The target was phosphoglycolate phosphatase.

Target sequence: MTDQKTGIVVFDIDGTLTDSIPQHQFAFENALRSFNFPALRTDWVNYLHHTDSAIFVQAWAEAKFTSLSDLAELETRYIRELDQQLAKKPFAEIAGAASFIHWLNEQGWKVVYATGSLRYGAEKKLAALDIDLRDAILVTASEYLTREDLLINAIKQATEKYSLAAGQKIISIGDGVWDLKTAENLDVAFIGIGVGAKAKLLTDLGATVFADFNELRKQGEHLIH

Starting minibinder sequence: NFREILRNLEEAVQEFERRAGSPEEKELIEELVEAFDEVVPLYEAGENGGGDMSDEEFDRRLLKVFELIFYLEQRRRARRRR

Structure prediction before any mutation:
Amino acid sequence: MTDQKTGIVVFDIDGTLTDSIPQHQFAFENALRSFNFPALRTDWVNYLHHTDSAIFVQAWAEAKFTSLSDLAELETRYIRELDQQLAKKPFAEIAGAASFIHWLNEQGWKVVYATGSLRYGAEKKLAALDIDLRDAILVTASEYLTREDLLINAIKQATEKYSLAAGQKIISIGDGVWDLKTAENLDVAFIGIGVGAKAKLLTDLGATVFADFNELRKQGEHLIH
Amino acid sequence: NFREILRNLEEAVQEFERRAGSPEEKELIEELVEAFDEVVPLYEAGENGGGDMSDEEFDRRLLKVFELIFYLEQRRRARRRR
């Protein structure tokens, strides 16, 4: 049946679509440490922007290195570290993620991806869900520094690619406080994915949260229309 | 050292100006020049005994310069892919 509306769903990736936060964070932190920062701050929540590239740029500025920051070198080092992690354990799907995306496509939603992680890792995570990267709209910390710019540009790319009319429904799906805050700042609807302390934090901030995509399909389908 | 950082930043700004290839790059370079010009007086104030507030403002302004450099490098990388 043809949908009566078209809209955009913007997915975060780590902790939302893939169970990948420990592998990603380990690789990212090891890549950062390889630059020999004199006093690298690890209170990640206190950085100005919560993307890998923004953290790198701010840490570089704080270190007062005489050279300029080099994202390509960070990416090269991150690739090595992440490949070692993947050799030990491939990325696992958050339950129901791939089937939920398939269902959204069947319903006429335009699915896009926005992540605070670097492009190489984001592509590996989406490939673990058998997502065809040739046609996917993916916006990453390799291109933007702020989570707001990730969301803005993901929406813009979908709108342009599919010639969407103004006023389309937009839903952001994520697992973290930064995903929620970004959606609120841009007046975009938000659905949380997660369990335990992360889920409690989101619900304490007023978000609706489901343990995984199977639960979202069962109990939250009304939020997608 | 801060003086060497400022010299290296000035050289980078000049290199971006010489190699600007698009209107979007030129707009970012104008922002970079403006941001860089704001850092120099704050550094000089800190050398003359500025307070803790000056140090925090200097760090924020320096960060802005590096953020603009990130976007300029991203655009240059995109052009090389073509």

Every structure and outcome described here was computed, and none was measured.

## Step 1: Position 66

Leucine in place of the binder's Phe66 was superior by the score and was carried forward. From the third helix, phenylalanine had rested against the target's Trp60, Ala61 and Leu68. Leucine kept the first two and traded Leu68 for Val57, while binder Leu62 shifted from target Lys64 to Ala61. The smaller, branched side chain probably fitted this hydrophobic patch more comfortably.

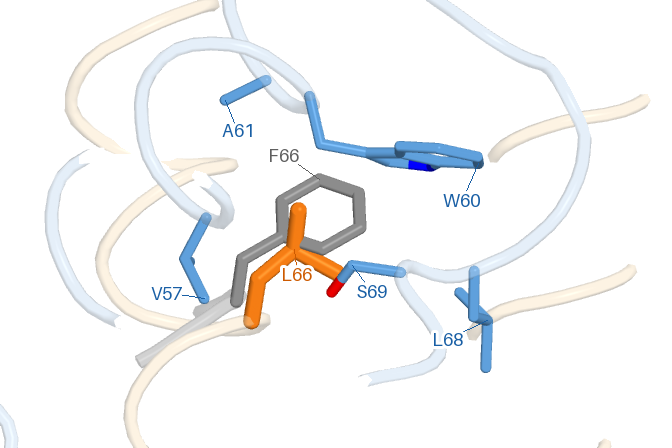
Leucine (orange) in place of binder Phe66 (gray), with target residues including Val57, Trp60, Ala61 and Leu68 (blue). Dashes in these pictures mark polar contacts in a single prediction; the text counts only contacts that most of the models share.

## Step 2: Positions 9, 59, 62 and 74

Asparagine in place of Leu9, threonine in place of Asp59, phenylalanine in place of Leu62 and aspartate in place of Gln74 made the binder far inferior by the score. Asn9 nearly lost touch with target Leu68, which Phe62 now reached. Thr59 exchanged a salt bridge to target Lys64 for a hydrogen bond. Asp74 gave up a hydrogen bond to target Ser142's backbone and lay against Glu143, where like charges may have repelled. The salt bridge from binder Arg77 to target Glu75 also disappeared. No single mutation could be blamed.

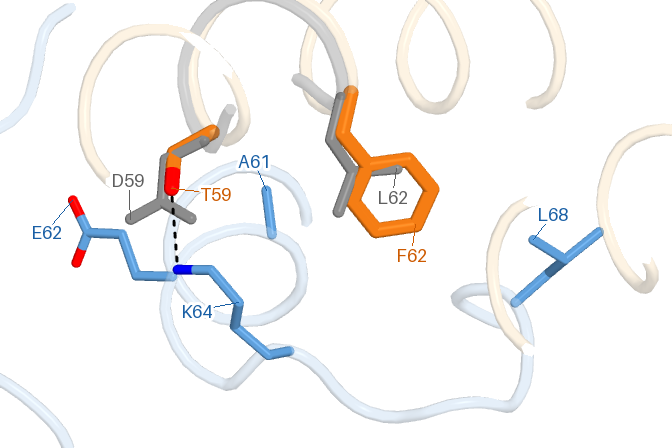
Threonine in place of Asp59 and phenylalanine in place of Leu62, with target Ala61, Glu62, Lys64 and Leu68.

## Step 3: Positions 55, 59, 62 and 74

The binder next received asparagine in place of both Asp55 and Asp59, proline in place of Leu62 and methionine in place of Gln74. It scored level with the parent sequence, which was retained. Asn59 hydrogen-bonded to target Lys64, Pro62 only grazed target Ala61, and uncharged Met74 lay against target Glu143. New contacts from binder Phe58 and Ile69 may have offset the lost salt bridge and looser packing.

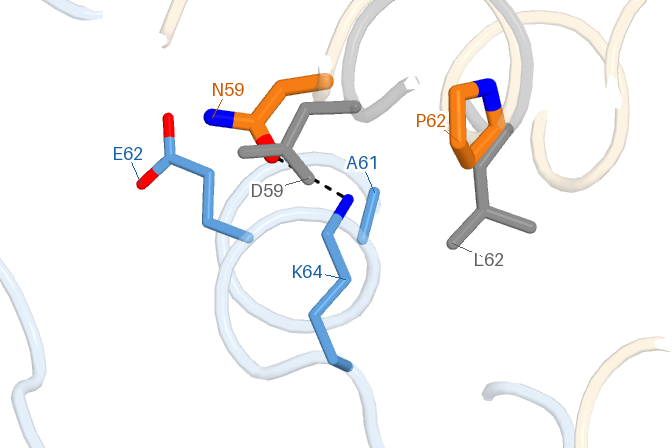
Asparagine in place of Asp59 and proline in place of Leu62, with target Ala61, Glu62 and Lys64.

## Step 4: Positions 9, 27, 55 and 59

With valine in place of Leu9, arginine in place of Glu27, glutamate in place of Asp55 and threonine in place of Asp59, the binder was superior by the score and became the parent sequence. Thr59 replaced the salt bridge to target Lys64 with a hydrogen bond and nestled against Ala61 and Glu62. Shorter Val9 only brushed target Leu68, but binder Leu66 reached it. Arg27 and Glu55 made little or no contact. Broader packing may have helped, though credit belonged to the group. Thr59 had made the same contacts in step 2, so it alone probably had not caused that decline.

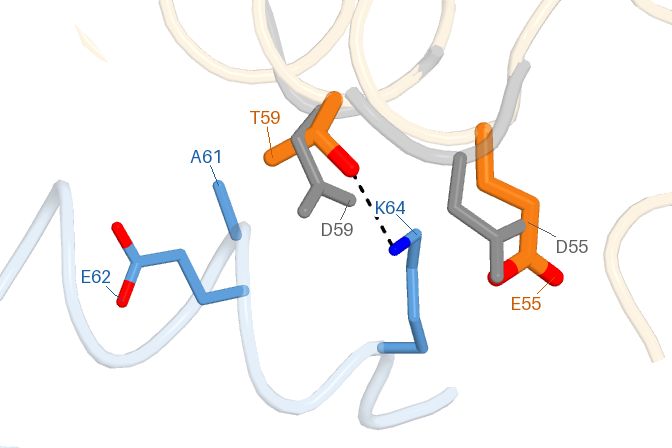
Threonine in place of Asp59 and glutamate in place of Asp55, with target Ala61, Glu62 and Lys64.

## Step 5: Positions 1 and 54

Glycine in place of Asn1 and aspartate in place of Ser54 left the score about the same and were dropped. Both sat in binder loops. Before and after, position 1 merely skimmed target Thr66 and position 54 had no stable partner.

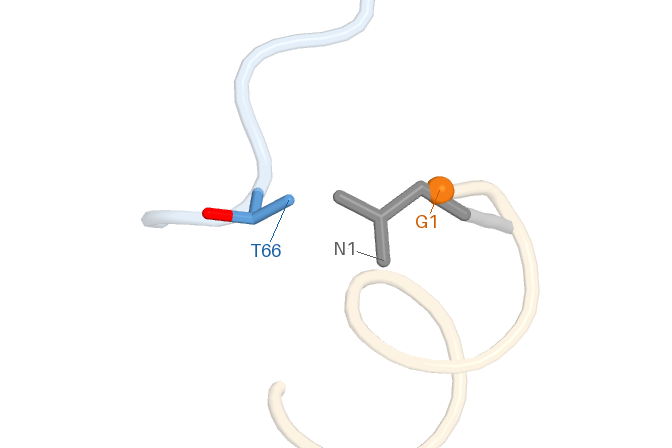
Glycine in place of Asn1, with target Thr66.

## Step 6: Position 22

Threonine in place of Ser22 was comparable by the score and was not kept. It added a methyl group to a binder loop that did not engage the target here.

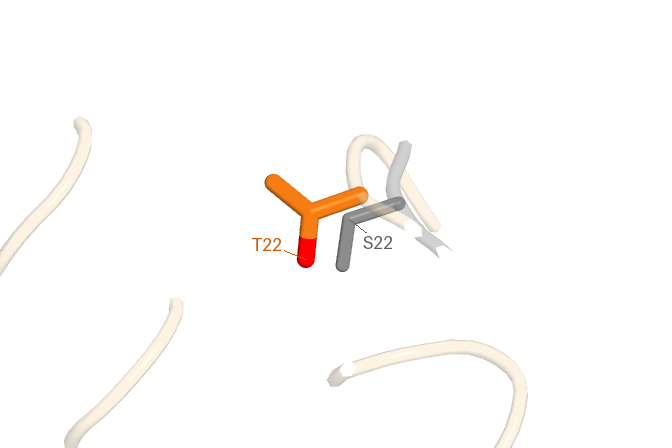
Threonine in place of Ser22, with no target residue in range.

## Step 7: Positions 39 and 41

Leucine in place of Val39, together with glycine in place of Pro41, proved superior by the score, and both joined the parent sequence. Neither position, in the binder's second helix, held any contact with the target, so contacts did not explain the gain. Leucine suits helices better than valine, and proline lacks a backbone hydrogen-bond donor, so an effect on the binder's own fold was plausible.

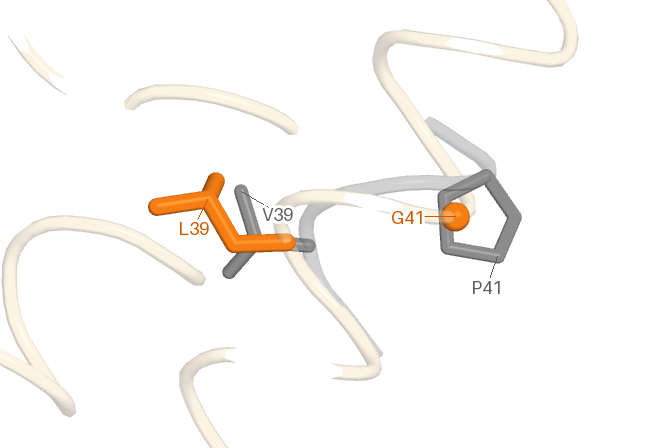
Leucine in place of Val39 and glycine in place of Pro41, with no target residue in range.

## Step 8: Position 67

Methionine in place of Glu67 scored on a par with the parent sequence and was set aside. Both side chains leaned on target Leu145, suggesting that their carbon chains mattered more than charge. Binder Leu66 lost its contact with target Leu68 at no evident cost.

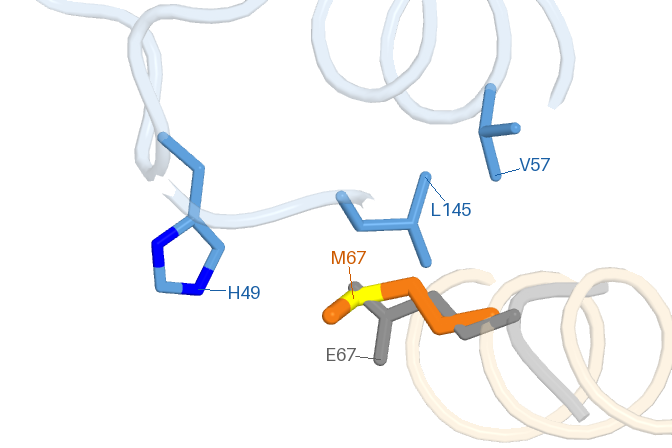
Methionine in place of Glu67, with target His49, Val57 and Leu145.

## Step 9: Positions 67 and 73

Pairing methionine in place of Glu67 with glutamine in place of Glu73 made no real difference to the score, and neither was kept. Met67 stayed on target Leu145, and Gln73 gained a hydrogen bond to target Ser69's backbone. Binder Ile5 and Leu66 lost some hydrophobic packing, perhaps cancelling any benefit.

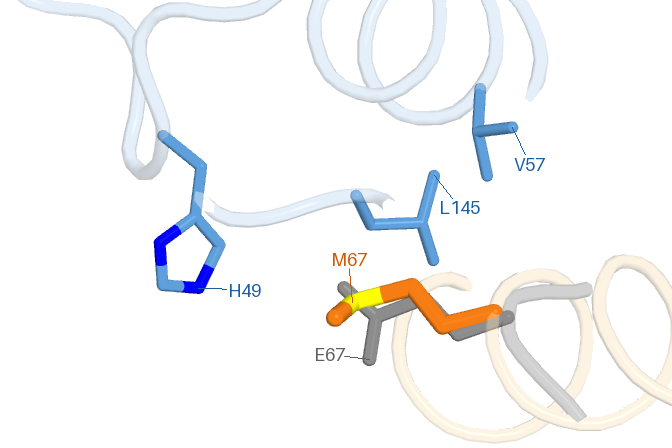
Methionine in place of Glu67, with target His49, Val57 and Leu145.

## Step 10: Positions 2, 8, 58 and 71

A binder with leucine in place of Phe2, serine in place of Asn8, glutamate in place of Phe58 and asparagine in place of Tyr71 was inferior by the score and was discarded. Both phenylalanines had lain against target Lys64; Leu2 let go, while Glu58 formed a salt bridge. Ser8 preserved the hydrogen bond to target Thr66's backbone. Asn71 lost tyrosine's packing on target Tyr144 and Leu145 and its hydrogen bond to the latter's backbone. Removing three aromatic rings together may have cost more than the salt bridge supplied.

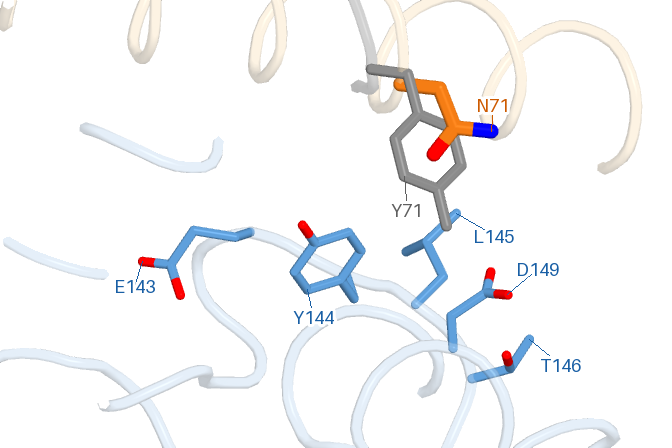
Asparagine in place of Tyr71, with target residues including Tyr144, Leu145 and Asp149.

## Step 11: Position 30

Arginine in place of Glu30 scored much like the parent sequence, which stood. The charge reversal lay in the binder's second helix, with no lasting target contact either way.

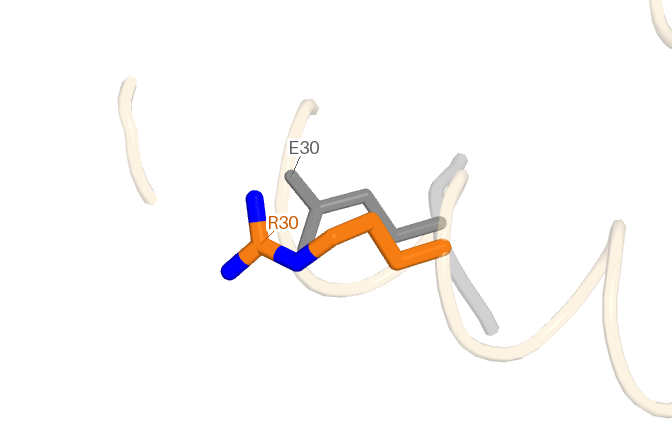
Arginine in place of Glu30, with no target residue in range.

## Step 12: Positions 10 and 19

Arginine in place of Glu10 and glutamine in place of Arg19 were neutral by the score and were left behind. Neither first-helix position engaged the target. Elsewhere, binder Asn1 gained a hydrogen bond to target Lys64's backbone, and binder Leu66 slipped off target Leu68.

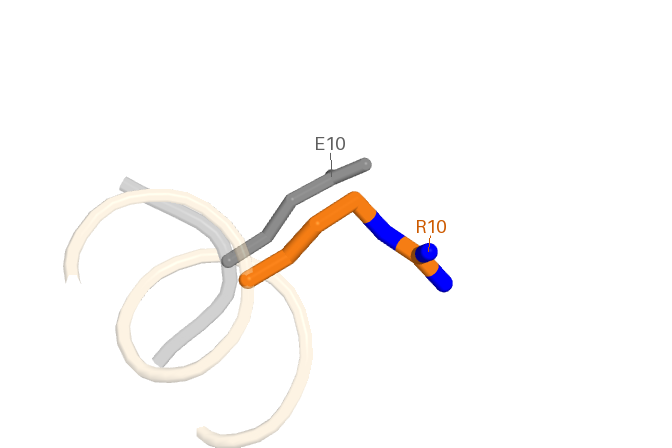
Arginine in place of Glu10, with no target residue in range.

## Step 13: Positions 19 and 81

With glutamine in place of Arg19 and alanine in place of Arg81, the score hardly moved, and the parent sequence remained. Neither binder arginine had a consistent target partner, nor did its replacement.

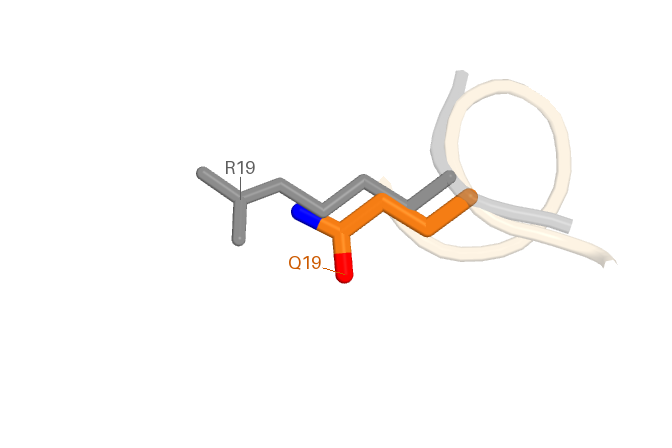
Glutamine in place of Arg19, with no target residue in range.

## Step 14: Positions 67 and 71

Methionine in place of both Glu67 and Tyr71 roughly tied with the parent sequence and was not adopted. Met67 reached target His49 as well as Leu145, whereas Met71 lost tyrosine's packing and hydrogen bond and only grazed Leu145. Tyrosine thus seemed dispensable here, making its loss alone a doubtful explanation for step 10.

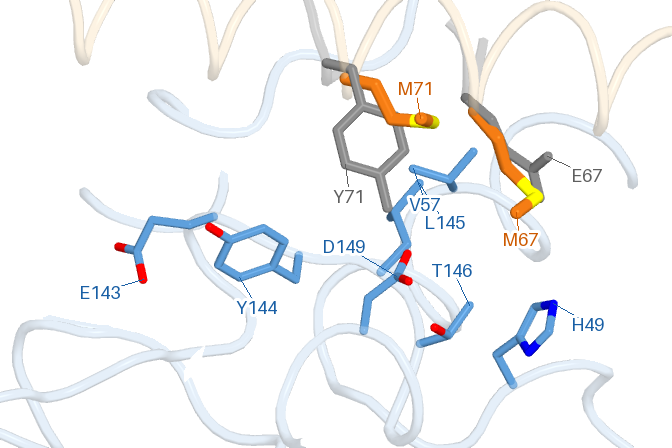
Methionine in place of Glu67 and Tyr71, with target residues including His49, Tyr144 and Leu145.

## Step 15: Positions 59 and 70

Tryptophan in place of Thr59 and valine in place of Phe70 were far inferior by the score and were rejected. Binder Phe70 had spanned the target's Ser53, Leu71 and the loop from Ser142 to Leu145; valine touched only Val57. Trp59 stayed against target Ala61 and Glu62 but lost the hydrogen bond to Lys64, which binder Phe2 and Phe58 also left. Underfilling one site and crowding the other could both have contributed.

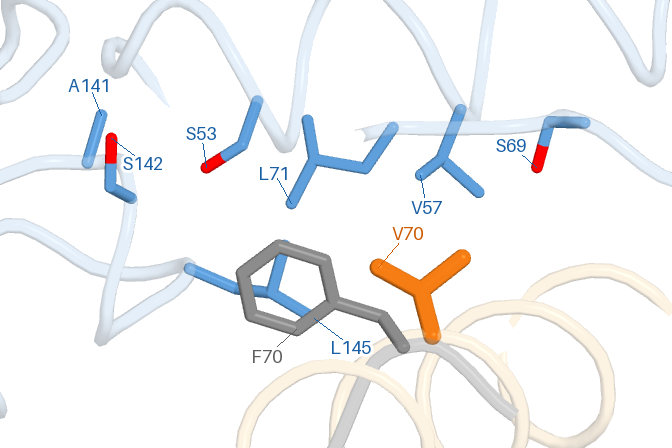
Valine in place of Phe70, with target residues including Ser53, Val57, Leu71 and Leu145.

## Step 16: Positions 62 and 63

Isoleucine in place of Leu62 and aspartate in place of Leu63 gave a far inferior score, and the parent sequence was retained. The binder's leucines had covered target Ala61, Val57 and Gln58, but the variant could not be placed reliably, so its contacts were unknown. Since position 62 had accepted even proline in step 3, a charge against hydrophobic Val57 was the likelier cause, though it was not tested alone.

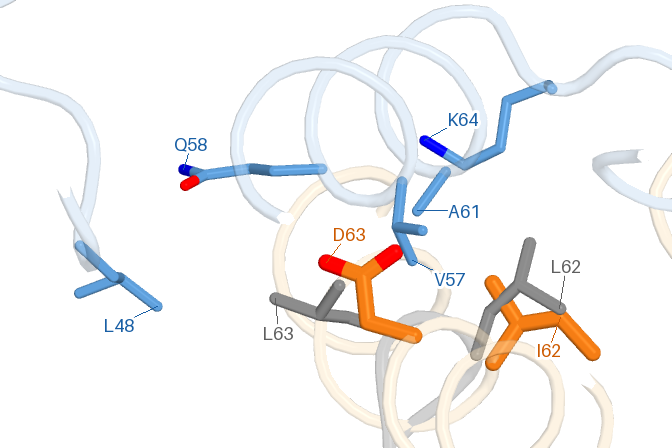
Aspartate in place of Leu63 and isoleucine in place of Leu62, laid onto the parent's pose, with target residues including Val57, Gln58 and Ala61.

## What the predictions favored

The best design combined the mutations of steps 1, 4 and 7. It was far superior to the start by the score, with a confidently predicted interface.

Final sequence: NFREILRNVEEAVQEFERRAGSPEEKRLIEELVEAFDELVGLYEAGENGGGDMSEEEFTRRLLKVLELIFYLEQRRRARRRR

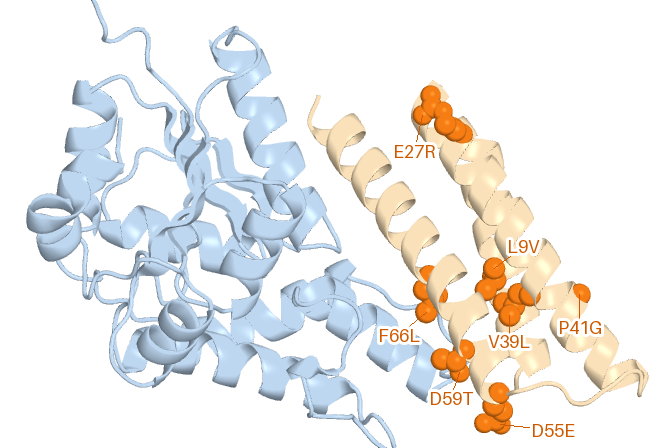
The final complex, with the target pale blue, the binder pale orange and side chains differing from the start as orange spheres.

The predictions favored a hydrophobic face on the binder's third helix. Leucine at 66, the only gain isolated to one mutation, covered target Val57, Trp60, Ala61 and Leu68, with binder Leu62 and Leu63 alongside. A large ring at 70 reached from target Ser53 and Leu71 to the loop around Tyr144.

Around this core, the favored design had a small polar residue at 59 hydrogen-bonding to target Lys64, flanked by binder Phe2 and Phe58. Binder Ile5 and Asn8 held the target loop from Lys64 to Thr66, and binder Arg77 paired with target Glu75. Positions 67 and 71 accepted methionine, and charge changes away from the interface mattered little on their own.

The changes to avoid, each seen only in combination, were a charge at 63, a small side chain at 70, a bulky one at 59, phenylalanine at 62 with aspartate at 74, and removing several interface aromatics at once.